# A nanobody against the RNA polymerase subunit Rpo11

## The starting design

The starting design is a 114-residue nanobody (VHH) with no reliably predicted position on its target, DNA-directed RNA polymerase subunit Rpo11 from a Thermoprotei archaeon.

Target sequence: MKIRILERNERSMKFEVIGEGHTFCNLLRDFLIRNPDVEFAAYRIDHPLVSNPIFYLRTKESKPEDALKKAAEEIIKALEVFKSNFMKILKQSE

Starting binder: QVQLQESGGGLVQAGGSLRLSCAASGSIGSIDFMGWYRQAPGKQREFVAISFEGATQYAGSVKGRFTISRDNAKNTVYLQMNSLEPEDTAVYYCNVLTSDGEYWGQGTQVTVSA

In silico complex, binder last:
Amino acid sequence: MKIRILERNERSMKFEVIGEGHTFCNLLRDFLIRNPDVEFAAYRIDHPLVSNPIFYLRTKESKPEDALKKAAEEIIKALEVFKSNFMKILKQSE
Amino acid sequence: QVQLQESGGGLVQAGGSLRLSCAASGSIGSIDFMGWYRQAPGKQREFVAISFEGATQYAGSVKGRFTISRDNAKNTVYLQMNSLEPEDTAVYYCNVLTSDGEYWGQGTQVTVSA
Repeated sequence: MKIRILERNERSMKFEVIGEGHTFCNLLRDFLIRNPDVEFAAYRIDHPLVSNPIFYLRTKESKPEDALKKAAEEIIKALEVFKSNFMKILKQSE
Repeated sequence: QVQLQESGGGLVQAGGSLRLSCAASGSIGSIDFMGWYRQAPGKQREFVAISFEGATQYAGSVKGRFTISRDNAKNTVYLQMNSLEPEDTAVYYCNVLTSDGEYWGQGTQVTVSA
């Protein structure tokens, strides 16, 4: 996965998510919209076979890149929680 | 250049419905988003709804009551507002993002009386 910034303003960003599809982009969008400073987050894939997803992010006050970093951190935390809880269940079933 | 024409605002009693429309014309190019924002007196402009190819997104305060839709043949976006509350009173702005830039309408007043 690579990220390429296409446009960036003080409170908005347009970027590509190279090598990903709906699975990652829906996840990223869902975590972005949980942040109250995110005004909206959306993406499209013009042609799934040849086009990368194009993502749009607009914030109310903070920089869009800070909101993106925060969303990525929250995704990591969610995966860590899943791993921990799953391991506990496996240990309990022993 | 893109011109936006909003319509459908007005005065309605609480519990009522209105349908806003916004038609885009001019040198449109490709449209990335069409959506709605609102600004109540003395408040900051806030997001209401956005239509993006294959997806819609709503502000939490309007989810389940408002429905956004598009007619791509007419380059027109609609906002069906049901179960209106006095707190929905605001100037509603059409927002369109194209490949060439972002455009805002002049706004249409929606007033919801108790």

All structures, and the effects of all edits, are inferred by computation rather than measured. Numbering is sequential along each chain, not by an antibody scheme. Edits are always to the binder, and each variant is built on and compared with the baseline, the best design so far.

## Across the CDR loops

Modelling Asp32Gln/Ala55Pro/Gln57Asn suggests poorer binding to the target. The edits remove a CDR1 charge, stiffen the CDR2 backbone and shorten a CDR2 amide. Neither design settles into a dependable pose, so contacts cannot explain the decline.

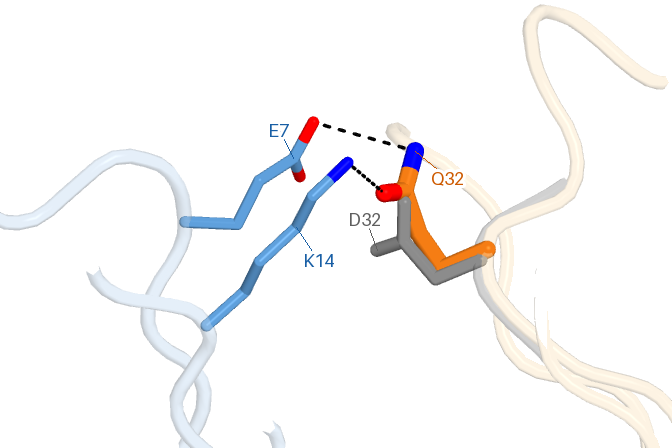
Asp32Gln near target Glu7 and Lys14, with the old binder laid onto the new pose; in close-ups, old side chains are gray, new ones orange and target residues blue. Each close-up shows one of several predicted models, with close polar atoms joined by dashes; a bond that most other predictions lack is treated as absent in the text.

With Asp32Tyr/Gln57Asn/Leu97Ala introduced, predicted affinity holds about steady. CDR1 gains an aromatic ring while CDR2 and CDR3 each lose bulk. Placement remains uncertain, so the tie says little about what these positions need, and the baseline stays.

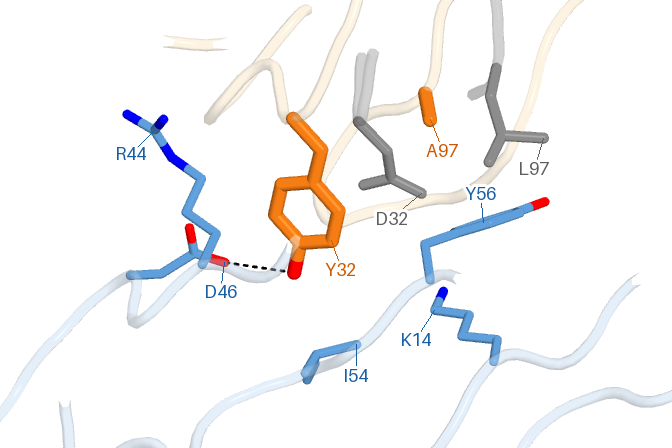
Asp32Tyr and Leu97Ala with target Lys14, Arg44, Ile54 and Tyr56.

Consider Phe33Tyr/Leu97Ala/Glu102Pro. Relative to the baseline, computed affinity is lower. This variant adds a hydroxyl to a CDR1 ring and, in CDR3, trims a leucine and replaces an acid with proline. There is still no trustworthy interface from which to read a cause.

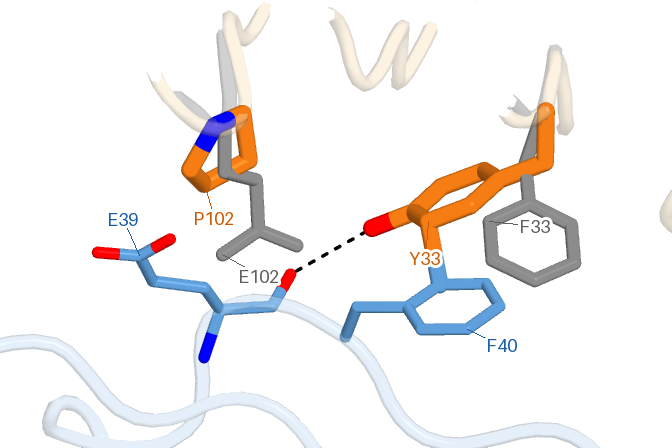
Phe33Tyr and Glu102Pro near target Glu39 and Phe40, with the old binder laid onto the new pose.

## The CDR2 loop and its neighbours

The Ser30Thr/Phe52Asp/Glu53Asp variant, modelled with the target, appears to be a weaker binder. Alongside a conservative CDR1 change, it puts two short acids side by side in CDR2, one replacing an aromatic ring. Its pose is unresolved too.

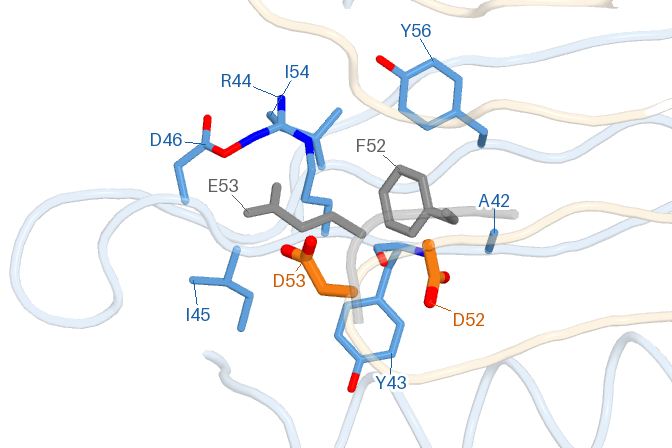
Phe52Asp and Glu53Asp with target Ala42 to Asp46, Ile54 and Tyr56.

For Ile50Trp/Phe52Asp/Ala55Asp, the prediction points to poorer binding. CDR2 receives a bulky indole and two acids without finding a definite place on the target. Phe52Asp is shared with the previous variant, but has not been tested alone.

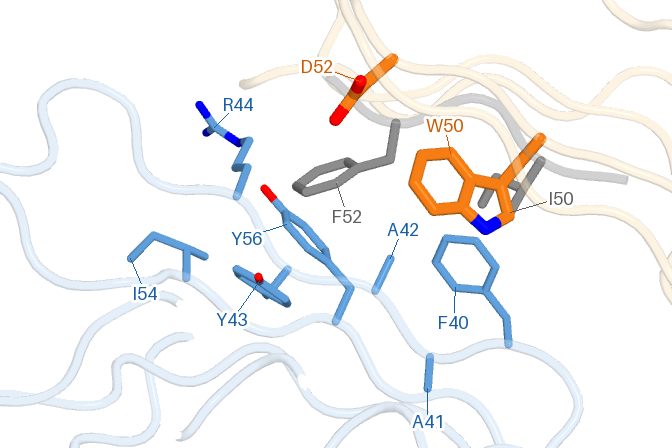
Phe52Asp and Ile50Trp with target Phe40 to Arg44, Ile54 and Tyr56.

With Phe33Tyr/Phe52His/Glu53Ile in place, modelled affinity falls. Both rings, in CDR1 and CDR2, become more polar, and a CDR2 acid becomes a branched hydrophobe. Again no reliable contacts account for the result, and the starting design remains the baseline.

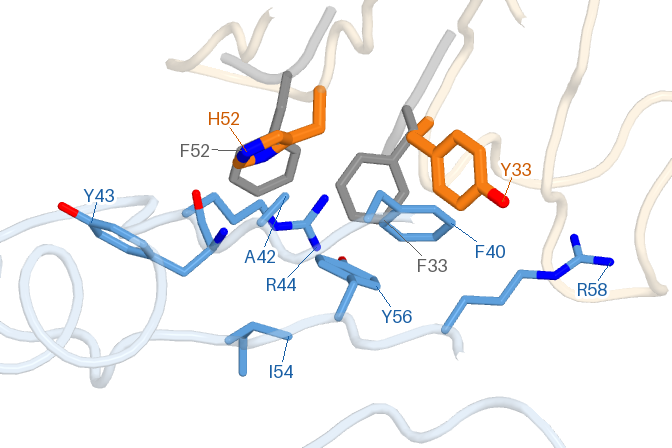
Phe52His and Phe33Tyr with target Phe40, Ala42 to Arg44, Ile54 and Tyr56.

Take Phe52Ser/Glu53Asp/Thr56Asp, all in CDR2. Predicted affinity is greatly raised, and this variant becomes the baseline. A defined pose now appears. Binder Ser52 rests against target Ala42 and hydrogen-bonds to the backbone of target Tyr43. Binder Asp53 lies against target His22, Tyr43 and Arg44, makes a backbone-to-backbone hydrogen bond with that tyrosine, and also bonds to the backbone of target Ile45. Binder Asp56 has no consistent partner.

Short polar side chains plausibly let CDR2 come close enough to use the exposed backbone of this target strand. No single edit can take the credit, and Glu53Asp was also in an earlier, lower-ranked combination.

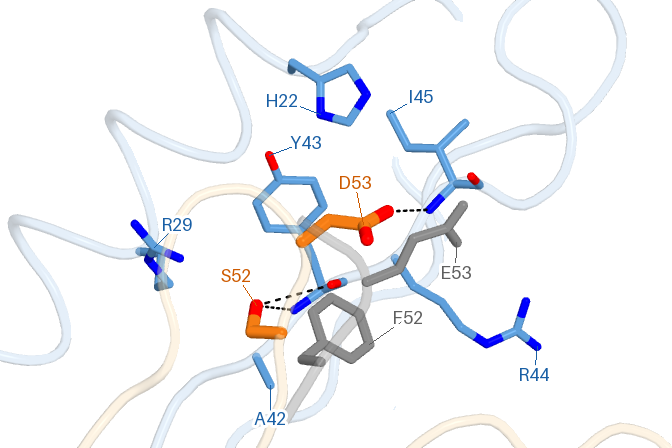
Glu53Asp and Phe52Ser with target His22, Arg29 and Ala42 to Ile45, with the old binder laid onto the new pose.

The Ala55Pro/Gln57Asn/Asp100Ser variant is a stronger binder in the model and is carried forward. In CDR2, Pro55 lies against Arg29 on a target helix, where the alanine made a backbone hydrogen bond; binder Asp56 now makes such a bond instead. Binder Asn57 keeps the glutamine's contacts with target Phe40 and the Ala41 backbone, but gives up target Ile33 and Glu39. Position 100 in CDR3 stays clear of the target.

Elsewhere, binder Phe33 gains contact with target Phe55, and binder Ile50 with target Tyr56, while binder Asp32 loses its bonds to target Arg44 and binder Tyr37 its bond to target Glu39. Proline may steady the loop and improve packing nearby, though the edits are not separated.

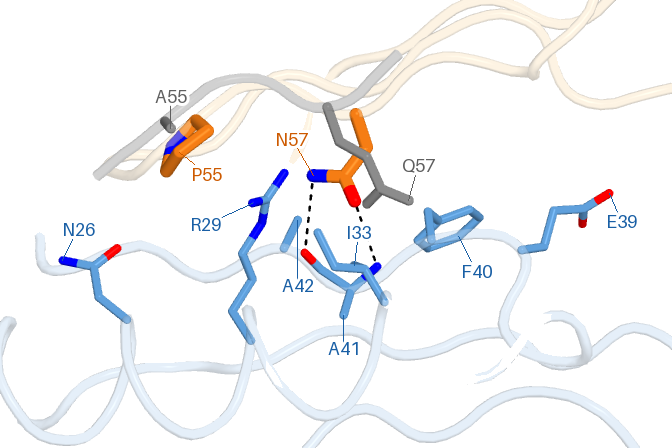
Gln57Asn and Ala55Pro with target Asn26, Arg29, Ile33 and Glu39 to Ala42.

Modelling Asp53Arg/Pro55Phe/Glu102Lys suggests much poorer binding. The defined pose disappears, and with it the bonds from binder Asp53 to the target strand and the contact of binder Pro55 with target Arg29. Binder Glu102, in CDR3, only grazed target Tyr56, making the CDR2 edits likelier causes. A long cation probably suits neither the close backbone approach nor the neighbouring target Arg44.

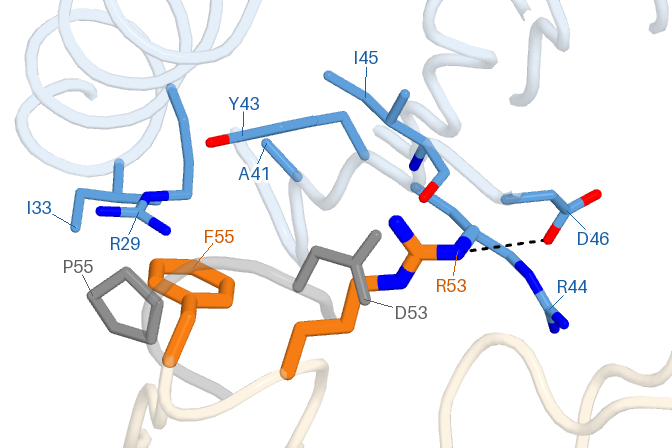
Asp53Arg and Pro55Phe with target Arg29, Ile33, Ala41 and Tyr43 to Asp46.

## CDR3 and the adjoining loops

With Gly101Asn introduced, computed affinity is essentially unchanged, and the baseline stands. Neither residue at this CDR3 position makes lasting contact with the target. A hydrogen bond from binder Asn72 to target Arg44 disappears at no evident cost.

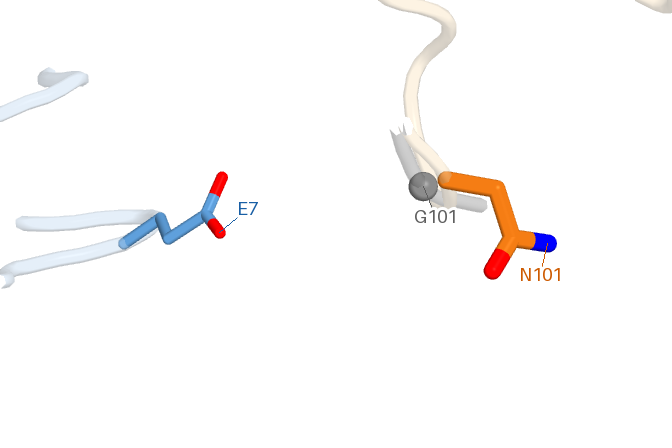
Gly101Asn with target Glu7.

Consider Ile50Thr/Ser52Ala/Ser99Phe. Expected affinity is sharply lower than the baseline's, and the binder can no longer be placed reliably. Binder Ile50 lay against target Phe40 and Tyr56, rings for which threonine offers less nonpolar surface. Alanine lacks the hydroxyl of binder Ser52, which bonded to the target Tyr43 backbone. In CDR3, phenylalanine adds bulk where serine just brushed target Lys14. Any of these could contribute.

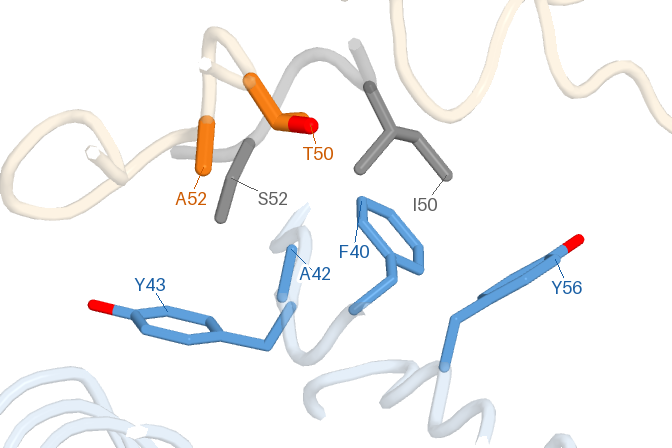
Ile50Thr and Ser52Ala with target Phe40, Ala42, Tyr43 and Tyr56.

The Ile31Arg/Phe33Met/Ile50Leu variant is predicted to be a far weaker binder, although it keeps a pose. In CDR1, Phe33 spanned target Ala42, Tyr43, Arg44, Ile54, Phe55 and Tyr56; methionine retains only Tyr43, Arg44 and Tyr56. Binder Leu50 keeps target Phe40 but trades Tyr56 for Ala42. Binder Arg31 exchanges a backbone bond to target Arg44 for contacts with target Asp46, Asn52 and Ile54.

Binder Ser30 and Asp53 gain polar interactions, while binder Asp32 loses a salt bridge to target Lys14. The new contacts apparently cannot compensate, perhaps because the central packing has thinned.

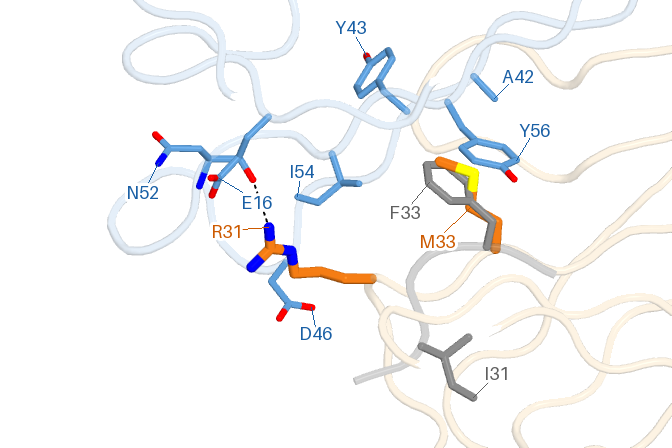
Phe33Met and Ile31Arg with target Ala42, Tyr43, Asp46, Asn52, Ile54 and Tyr56.

For Gly29Ser/Ser52Asp/Pro55Gly, modelling indicates much poorer binding. Binder Asp52 keeps the serine's contacts and adds a salt bridge to target Arg29, but binder Gly55 hardly reaches that arginine. Position 29 in CDR1 remains unengaged. Despite some new contacts elsewhere, binder Phe33 loses target Ile54 and Phe55, and binder Ile50 loses target Tyr56. A more flexible CDR2, or a charge close to the strand, may shift the binder off its packing surface.

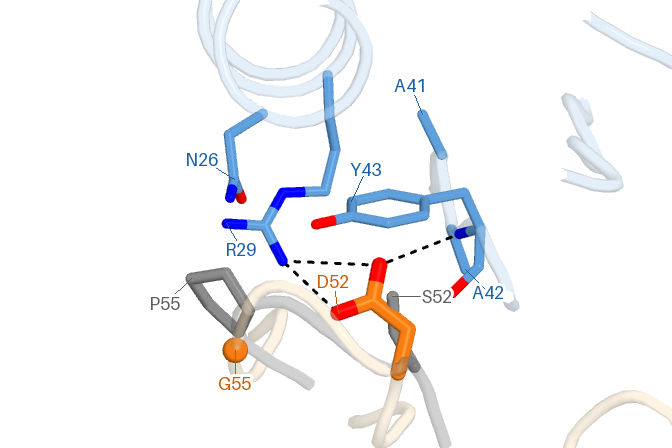
Ser52Asp and Pro55Gly with target Asn26, Arg29 and Ala41 to Tyr43.

With Leu97Gly alone, predicted affinity falls steeply. This CDR3 leucine lay against target Lys14 and Tyr56, whereas glycine only skims the tyrosine. Binder Phe33 also loses target Ala42, Tyr43 and Arg44, while binder Ser30 and Asp32 pick up that arginine. The leucine seems to support the surrounding interface as well as supplying its own contact, though glycine's flexibility may also matter. Leu97Ala was tried only in combinations without a defined pose, so it offers no fair comparison.

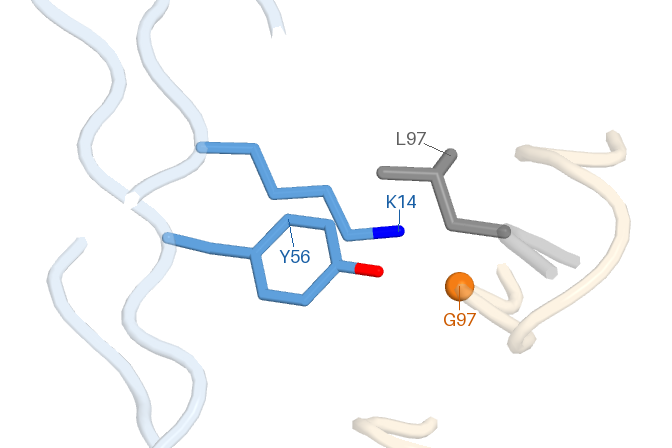
Leu97Gly with target Lys14 and Tyr56.

## CDR2 and CDR1 side chains

Take Asp53Met/Asn57His/Ser99Thr. Modelled affinity drops far below the baseline's, and the pose becomes uncertain. Methionine cannot reproduce the side-chain hydrogen bonding of binder Asp53, and histidine may be too large where binder Asn57 met target Phe40 and the Ala41 backbone. The CDR3 edit is conservative and peripheral, so suspicion falls mainly on CDR2.

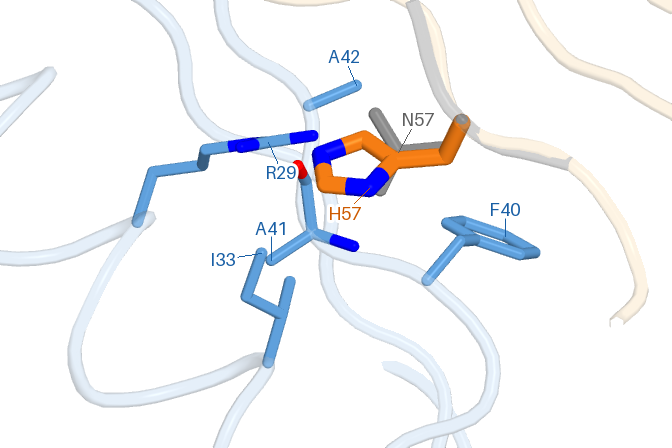
Asn57His with target Arg29, Ile33 and Phe40 to Ala42, with the variant laid onto the earlier design's pose.

The Asn57Asp variant, in the modelled complex, seems no different as a binder and is not adopted. Aspartate preserves the contacts with target Phe40 and the Ala41 backbone and adds a salt bridge to target Arg29, while binder Ile50 gains target Ala42. The charge pair may only repay the cost of shedding water. Size and hydrogen bonding seem to count for more than charge here.

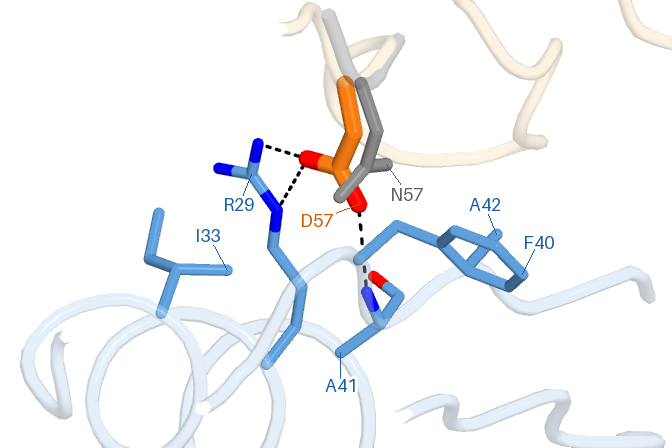
Asn57Asp with target Arg29, Ile33 and Phe40 to Ala42.

Modelling Asp32Gln on its own suggests better binding, and it joins the baseline. In CDR1, the salt bridge to target Lys14 becomes a hydrogen bond, and the longer side chain lies against both that lysine and target Ile54. This added packing plausibly outweighs the lost charge pair, even as binder Phe33 loses target Phe55 and binder Asn72 its bond to target Arg44.

All three edits of the first variant are now in the baseline. Together they lowered predicted affinity in the starting design, so their value appears to depend on the rest of CDR2.

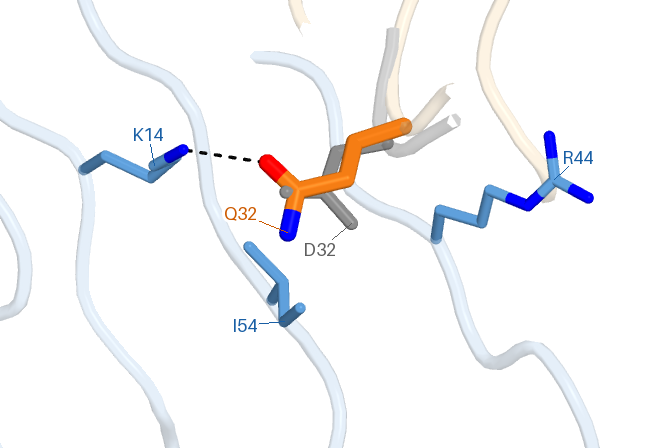
Asp32Gln with target Lys14, Arg44 and Ile54.

With Phe33Met/Asp53Asn/Ser99Asp introduced, computed affinity falls sharply and no dependable pose remains. The variant removes the binder ring lying across the target's strands, neutralises the acid beside target Arg44 and the Ile45 backbone, and adds a CDR3 acid near target Lys14. Both Phe33Met variants fare badly, as do all that replace Asp53, but neither position is tested alone.

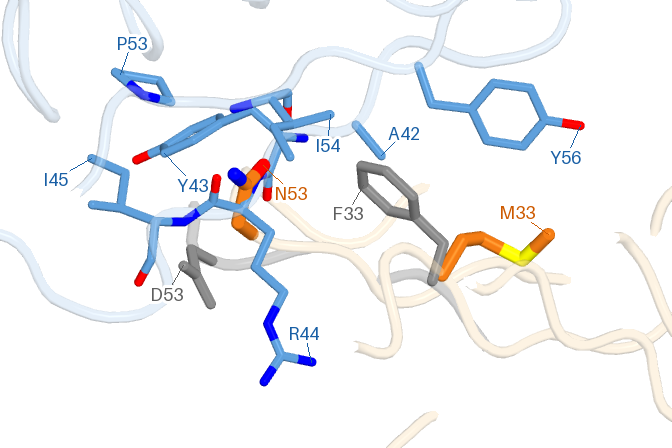
Phe33Met and Asp53Asn with target Ala42 to Ile45, Ile54 and Tyr56, with the variant laid onto the earlier design's pose.

## The assembled interface

The best design carries Asp32Gln/Phe52Ser/Glu53Asp/Ala55Pro/Thr56Asp/Gln57Asn/Asp100Ser. It has a confidently modelled interface and is predicted to bind far better than the start.

Final binder: QVQLQESGGGLVQAGGSLRLSCAASGSIGSIQFMGWYRQAPGKQREFVAISSDGPDNYAGSVKGRFTISRDNAKNTVYLQMNSLEPEDTAVYYCNVLTSSGEYWGQGTQVTVSA

Beyond the contacts already described, binder Thr98 hydrogen-bonds through its backbone to target Lys14. In the framework, binder Tyr37 hydrogen-bonds to target Arg58, and Phe47 rests on target Glu39 and Phe40. Binder Arg70 lies against target Arg44, a potentially repulsive pairing that no variant tests.

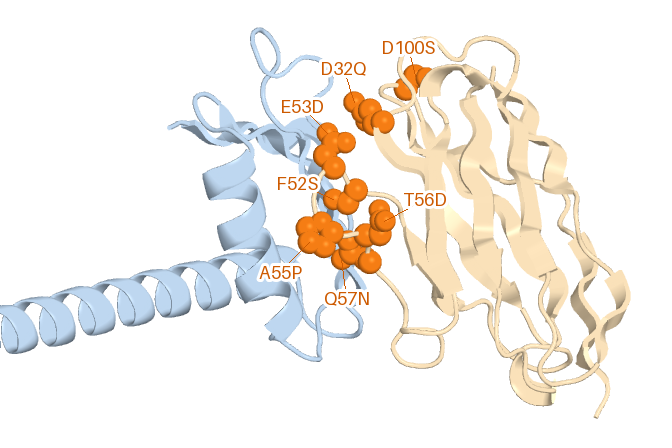
The final complex, with the target pale blue, the binder pale orange and side chains that differ from the start as orange spheres.

## What Rpo11 wants from a binder

The predictions favor short polar CDR2 side chains along the target backbone from Ala41 to Ile45: serine at binder position 52, aspartate at 53, and asparagine or aspartate at 57. Proline at 55 suits the contact with target Arg29.

They also favor nonpolar cover on the target's strands, with binder Phe33 across target Ala42 to Arg44, Ile54 and Tyr56, binder Ile50 against target Phe40 and Tyr56, and binder Leu97 against target Tyr56. At binder position 32, glutamine is preferred to aspartate beside target Lys14 and Ile54. The evidence is most direct for positions 32, 57 and 97, each edited alone; the rest comes from contacts and combined edits.

The models argue against bulky side chains at binder positions 52 and 53, glycine at 55 or 97, and giving up the ring at 33. Extra salt bridges to target Arg29 bring no predicted gain in the variants tried, and are best not pursued at the expense of packing or backbone hydrogen bonds.